Design review of a helical minibinder against a Weissella DUF1810 protein

Target, the DUF1810 domain-containing protein from Weissella: MDEALANDIKRFILAQDEANSFQTAVDELTAGKKDSHWMWWVFPQLRALGTSERAVYYGLADVDEARAYLANDTLQERLLKVTNIVLGLTTTDIEAVFGDVDARKLQAAWTLFEAVATDKTPFATGLDRYFDGERHSATLAEI

Starting binder, 63 residues: NRSPAKQAVLRLLLALRAMLRRRVAARAAAGTSTPESRAEDDEIPRILHLIFRLVFADDPDDD

Modelled complex:
């Protein structure tokens, strides 16, 4: 285990815990509408895909970091929780839930985690349900 | 995105995170990690995120 990487991945837990950000994400998604800024630490994507301060600080550098994210039991449990909340929504209009930009971030995150997860099923199901099975091409190009 | 002060804060946060990674790696390689040093290593990221939140809370249009 790369101890430095495993320690650094904890920045996501701390971002999620600060000001109840993870619970805010749970509440907003359960209500069917994202209203606040939590995307980069709740549904992270590759750093290369963004230029914002959130992308630079909370973007995942590569597949090794994505694997480290899932190897952390808390982060794995939380990612599956919010993924299952989204899968439980009655609408298939994912842009109405996330907005156009963050819907693409969701597609990118699910594409990335499908690529590295042992159990790909929740991510594949989300991609099928909300994106016609289309994986995020820029993410695939980077891995 | 155009604020030099915000860009300097971001660079400092990244530098501090990199220093922590090196410190954790050095302790792991030397076999000198303790519960106390691990607790300090967990505390620093919390402080860095708090600073991040305070400085960048209202940045819109994240791509």
């Amino acid at each position: 285990m790369d101890e430095a990487l495993a320690n650094d991945i904890k920045r996501f837990i701390l971002a999620q815990d600060e000001a109840n950000s993870f619970q805010t994400a749970v509440d907003e998604l359960t209500a069917g509408k994202k209203d606040s800024h939590w995307m980069w630490w709740v549904f992270p994507q590759l750093r290369a895909l963004g230029t914002s301060e959130r992308a630079v600080y909370y973007g995942l550098a590569d597949v090794d970091e994505a694997r480290a994210y899932l190897a952390n039991d808390t982060l794995q449990e939380r990612l599956l929780k919010v993924t299952n909340i989204v899968l439980g929504l009655t609408t298939t209009d994912i842009e109405a839930v996330f907005g156009d930009v963050d819907a693409r971030k969701l597609q990118a995150a699910w594409t990335l985690f499908e690529a590295v997860a042992t159990d790909k099923t929740p991510f594949a199901t989300g991609l099928d349900r909300y994106f016609d099975g289309e994986r995020h091409s820029a993410t695939l190009a980077e891995i | 995105n155009r604020s030099p002060a915000k860009q300097a804060v971001l660079r400092l946060l990244l530098a501090l995170r990199a220093m922590l990674r090196r410190r954790v790696a050095a302790r792991a390689a030397a076999g000198t990690s303790t519960p106390e040093s691990r607790a300090e290593d967990d505390e620093i990221p919390r402080i860095l995120h708090l600073i991040f939140r305070l400085v960048f809370a209202d940045d819109p249009d994240d791509d």

The site is mostly helical. One stretch of the target presents E3, A4, N7, D8, K10, R11, L14 and A15, followed by E18 in a loop, and another presents E53, R54, V56, Y57 and Y58. Target H37, W40, S52, V101 and K105 lie near the binder's acidic tail. The binder meets the site with two helices, and every replacement below is in the binder.

All structures and outcomes here are computed, with each verdict resting on a modelled interface and none on an assay. Each mutant is built on and compared with the reference, the best design so far, initially the starting binder.

The first mutant has L to Y at position 20 and H to Y at position 49, and predicted affinity decreases sharply. Y20, in the first helix, gains a hydrogen bond to target N7. Y49, in the second, still lies against target L14, A15 and E18 but loses the histidine's hydrogen bond to Y58. Binder L13 and L14 also leave target Y57, so the larger rings may be shifting the helices.

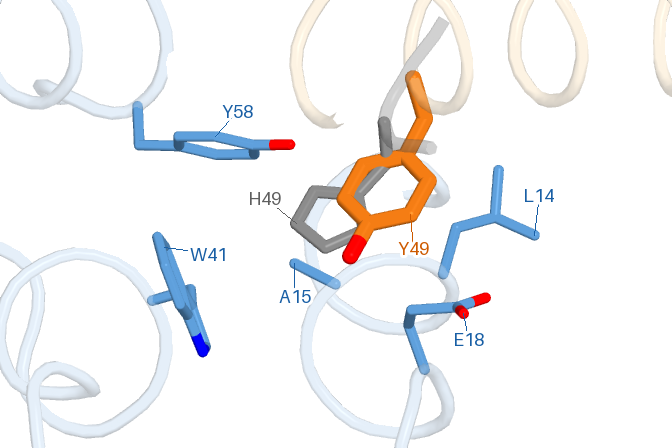
H to Y at position 49 near target L14, A15, E18 and Y58, with the old side chain gray, the new one orange and target residues blue. Throughout, dashed lines are the polar contacts of just the one model drawn; the text follows the consensus of the predictions, so the two can differ.

With L to Y at position 10 and R to K at position 17, predicted affinity falls steeply. In the reference, these first-helix residues both touch target Y57. L10 also covers E53 and V56, while R17 forms a salt bridge with D8 and a hydrogen bond to the Y57 backbone. The mutant cannot be placed reliably, so crowding by tyrosine and the shorter reach of lysine are only possible causes.

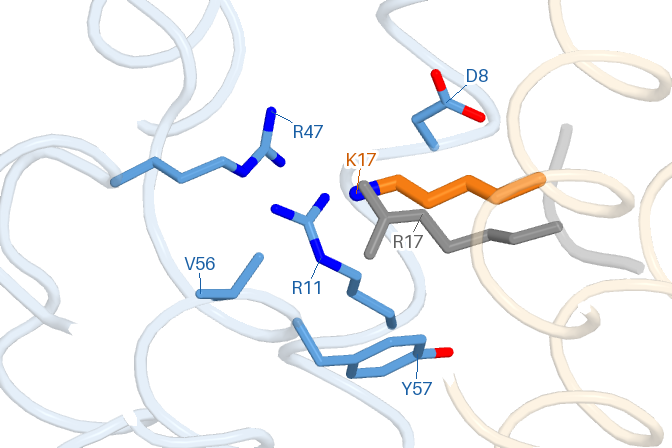
R to K at position 17, with target D8, R11, R47, V56 and Y57.

Replacing P with D at position 45 and F with V at position 52, both in the second helix, decreases predicted affinity. D45 touches target L14 as proline did, but puts a charge beside a nonpolar side chain. F52 spans target E53, R54, Y57 and Y58, whereas valine reaches only R54 and Y57 and probably leaves this patch underfilled.

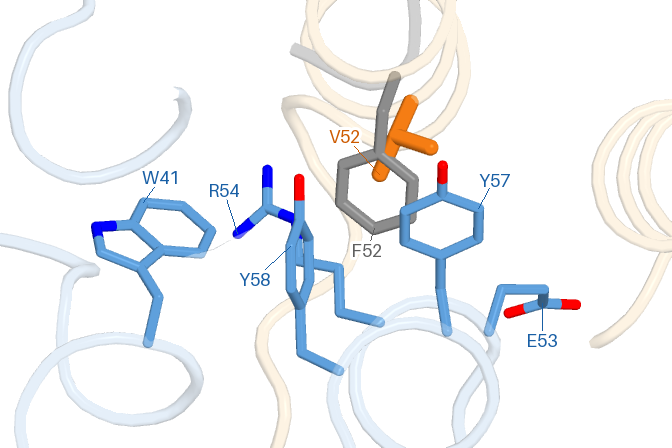
F to V at position 52, with target E53, R54, Y57 and Y58.

F to I at both positions 52 and 56 brings a large decrease in predicted affinity. The reference's F56 rests on target E53 at the end of the second helix, beside the patch F52 covers. The mutant's placement is too uncertain to read, but branched isoleucines may be poor substitutes for flat rings here.

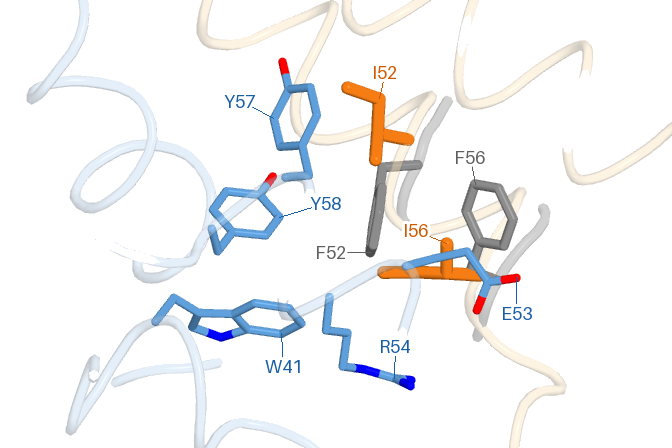
F to I at positions 52 and 56, laid onto the earlier pose, with target E53, R54, Y57 and Y58.

Predicted affinity decreases with V to H at position 24 and F to K at position 56. H24, in the first helix, keeps valine's contacts with target E3, A4 and N7. K56 leaves target E53 and R54 for a salt bridge with E18, and binder R17 loses its bridge to target D8. The new ion pair apparently does not repay these losses.

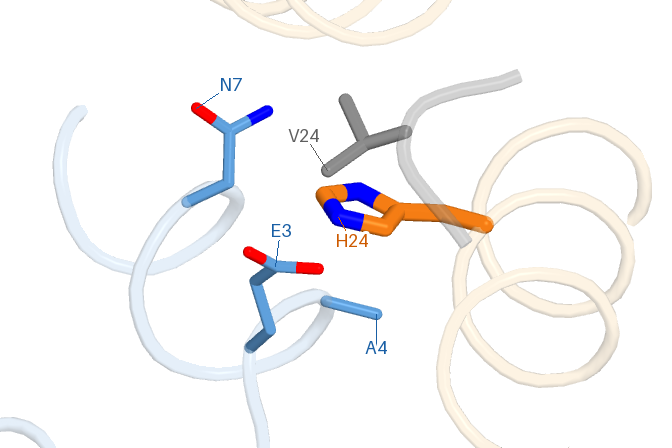
V to H at position 24, with target E3, A4 and N7.

The next mutant has L to M at position 14 and L to I at position 48, and predicted affinity increases. M14, in the first helix, stays on target V56 and Y57, while I48, in the second, settles against Y57, which leucine only grazed. Binder L10 and L13 lose Y57, and binder H49 moves its hydrogen bond from target Y58 to E18. A better nonpolar fit around Y57 is plausible, though neither replacement is tested alone. Both carry forward in the new reference.

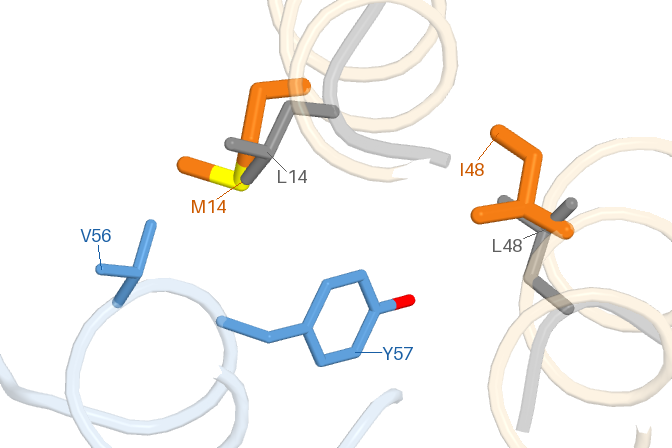
L to M at position 14 and L to I at position 48, with target V56 and Y57.

Combining R to V at position 2, A to R at position 28, D to L at position 61 and D to Q at position 63 lowers predicted affinity greatly. V2 gains contact with target E53, but bulky R28 only brushes E3, where alanine sat closely. In the tail, Q63 meets target V101, and L61 keeps H37 and adds R54 but forfeits a salt bridge to K105. The losses at 28 and 61 are possible causes.

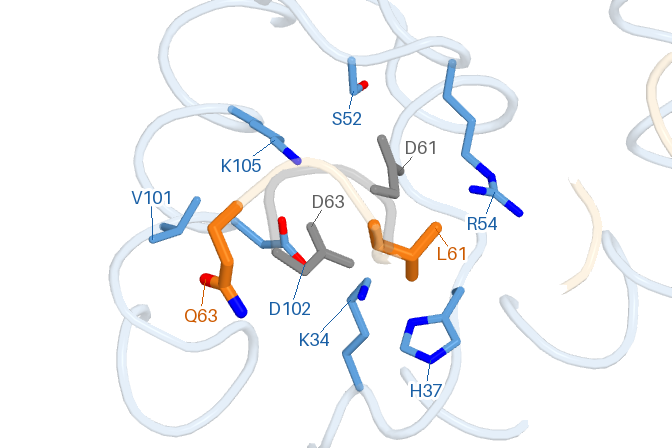
D to L at position 61 and D to Q at position 63, with target H37, R54, V101 and K105.

Predicted affinity also drops heavily with L to K at position 10, R to A at position 17, D to M at position 61 and D to E at position 63. K10 keeps target E53 but loses V56. A17 still touches Y57 but can make neither the D8 salt bridge nor the backbone hydrogen bond. M61 gives up the bridge to target K105, and new backbone hydrogen bonds between E63 and target W40, S52 and K105 do not appear to compensate.

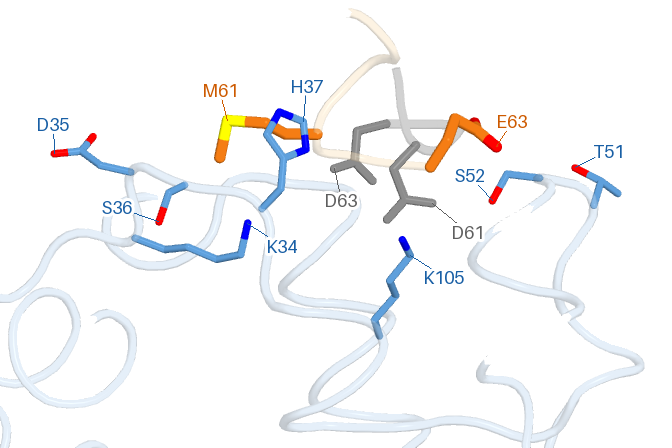
D to M at position 61 and D to E at position 63, with the old binder laid onto the new pose near target H37, S52 and K105.

A mutant with R to L at position 2, R to A at position 21, P to L at position 45 and D to N at position 58 increases predicted affinity. L45 lies against target K10 and L14, where proline made little contact, and leucine also suits a helix better. Binder D42 gains a hydrogen bond to target N7, and binder H49 bonds to Y58 again. A21 gives up a salt bridge to target D8, while L2 and N58 make little or no contact. L45 is the likeliest contributor, though unproven, and all these replacements enter the reference.

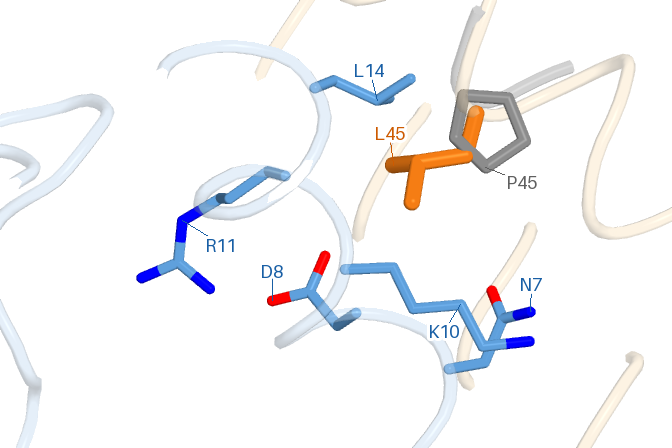
P to L at position 45, with target N7, K10 and L14.

With A to V at position 25 and L to R at position 45, predicted affinity decreases. Position 25 only skims target A4 either way. R45 keeps leucine's contacts and hydrogen bonds to target N7, but brings positive charge close to K10. Binder D42 loses its own bond to N7, and H49 its bond to Y58. An uncharged side chain seems to suit position 45 better.

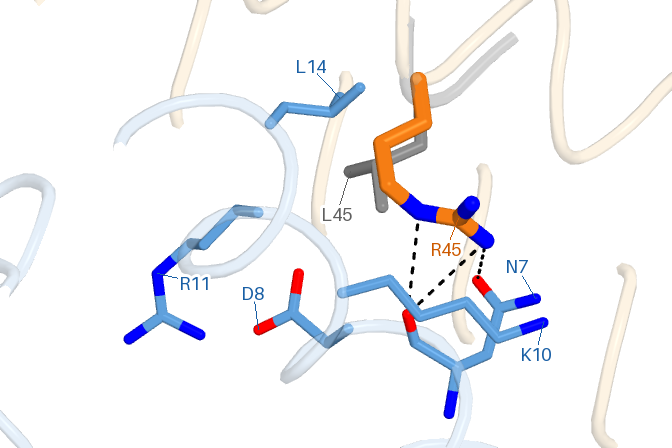
L to R at position 45, with target N7, K10 and L14.

L to R at positions 2 and 12, A to R at position 39 and P to D at position 60 leave predicted affinity about the same. Positions 12 and 39 have no lasting target contact, and 2 and 60 remain on the fringe near target E53 and S52. Since arginine returns at position 2 without evident cost, leucine there probably did not drive the earlier gain.

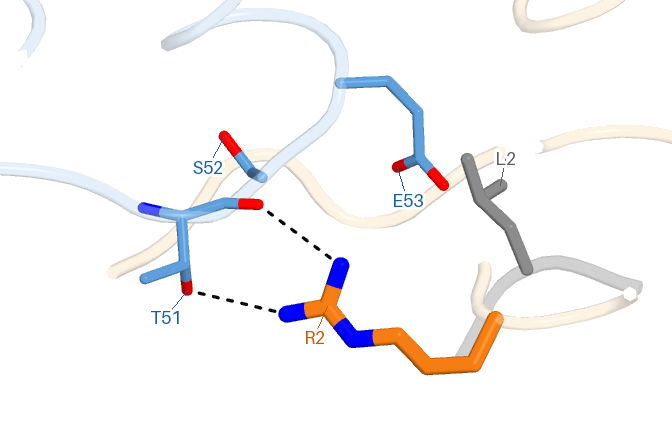
L to R at position 2, with target T51, S52 and E53.

Replacing R with Y at position 17 and H with M at position 49 causes a steep decrease in predicted affinity. No dependable pose emerges. Tyrosine cannot reproduce arginine's salt bridge to target D8, and methionine is a poor substitute for histidine's hydrogen bond to Y58, so either loss could matter.

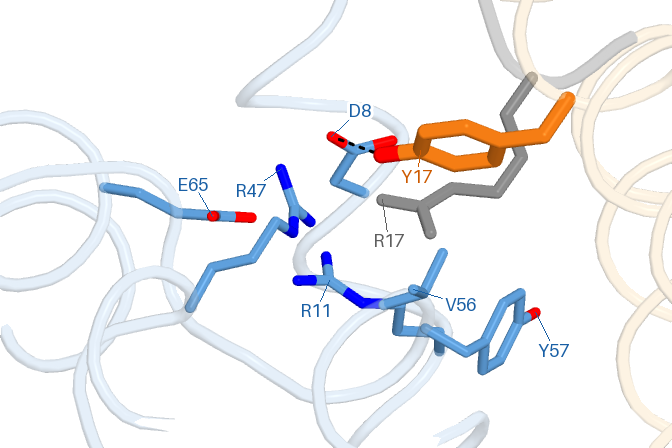
R to Y at position 17, with target D8, R11, R47 and Y57.

Predicted affinity hardly moves with L to P at position 2 and D to R at position 62. P2 makes closer contact with target E53. D62 only grazes target S52 and K105 in the reference, and R62 grazes S52, which may explain why the charge reversal is tolerated.

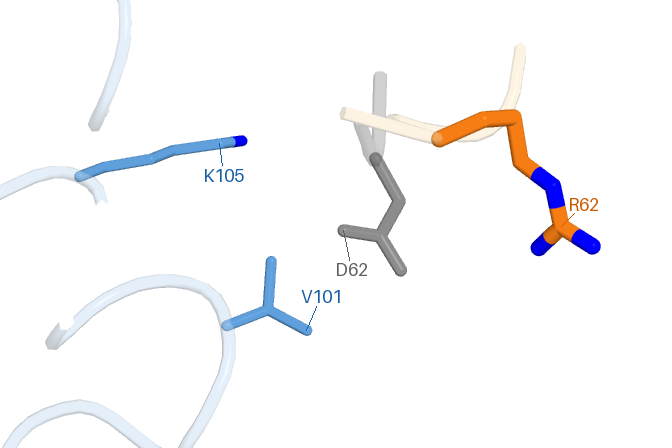
D to R at position 62, with target V101 and K105.

L to F at position 2 with D to R at position 61 yields essentially unchanged predicted affinity. F2 rests on target E53, while R61 loosens the aspartate's contact with H37 and R54. In this reference D61 has no salt bridge to target K105, so there may be little to lose.

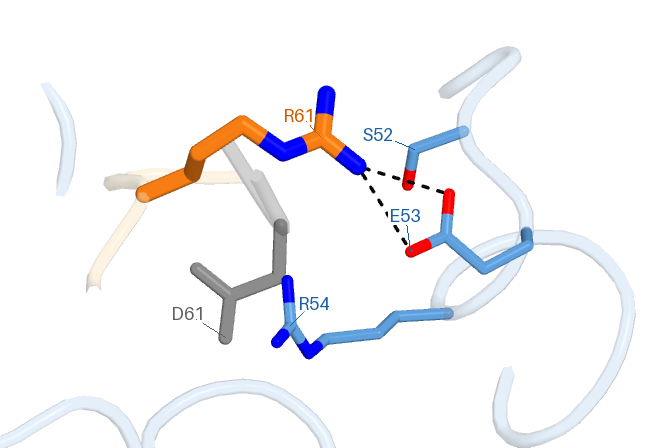
D to R at position 61, with the old binder laid onto the new pose near target S52, E53 and R54.

With L to K at position 2, V to L at position 24, I to F at position 48 and F to M at position 52, predicted affinity decreases greatly. K2 gains a hydrogen bond to the target T51 backbone, and M52 keeps phenylalanine's partners. However, L24 loses target E3 and A4, F48 nearly leaves Y57, and binder H49 comes off target L14. The larger side chains at 24 and 48 may fit poorly.

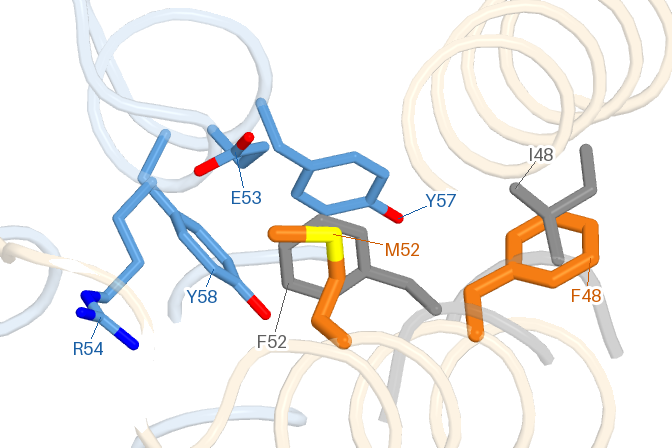
I to F at position 48 and F to M at position 52, with target E53, R54, Y57 and Y58.

L to R at position 2, S to A at position 37, and D to S at positions 41 and 59 make no clear difference to predicted affinity. S59 removes a negative charge near target E53, with no evident benefit. Positions 2 and 41 stay at the margin, by target E53 and N7, and 37 has no stable contact.

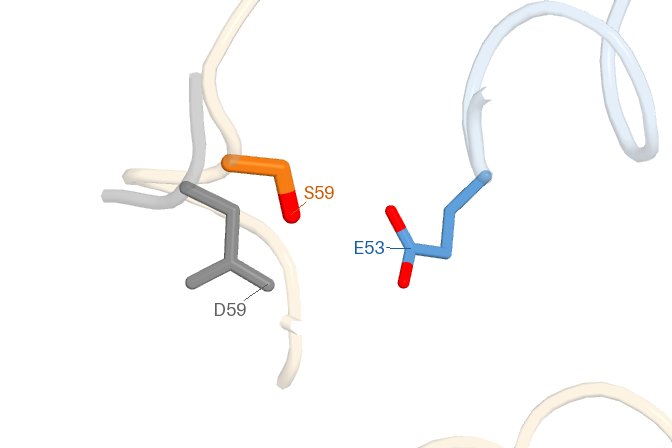
D to S at position 59, with target E53.

The best design is therefore the reference carrying L2, M14, A21, L45, I48 and N58. Its modelled interface is confident, and its predicted affinity is far above that of the start.

Best binder: NLSPAKQAVLRLLMALRAMLARRVAARAAAGTSTPESRAEDDEILRIIHLIFRLVFANDPDDD

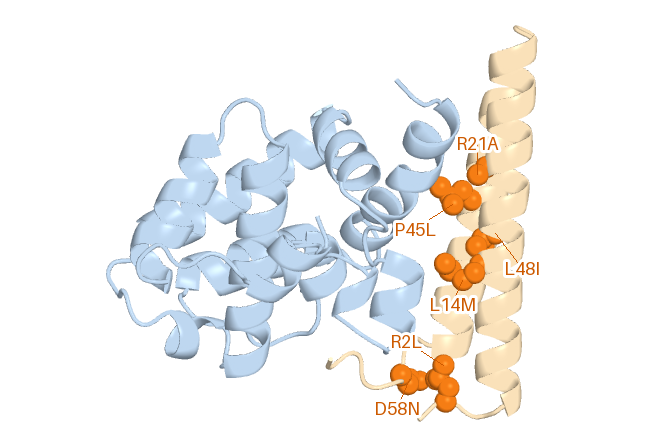
The final complex, with the target pale blue, the binder pale orange and side chains that differ from the start as orange spheres.

Because replacements always come in groups, preferences at single positions are inferences. The predictions favor nonpolar cover over target V56 and Y57 and their neighbors, supplied by binder L10, M14 and I48, with phenylalanine at 52 across E53, R54, Y57 and Y58 and at 56 on E53. They favor leucine at 45 against target K10 and L14, and compact V24 and A28 near target E3. Among polar residues they favor arginine at 17, for target D8 and the Y57 backbone, and histidine at 49, for Y58. Binder D42 and R53 also pair with target K10 and E18, but are never varied.

The predictions argue against charge at 45, extra bulk at 24, 28 or 48, and giving up R17, H49 or the phenylalanines, since every mutant that does so ranks lower. In the best design, position 2 and tail positions 59 to 62 tolerate varied side chains with little predicted change.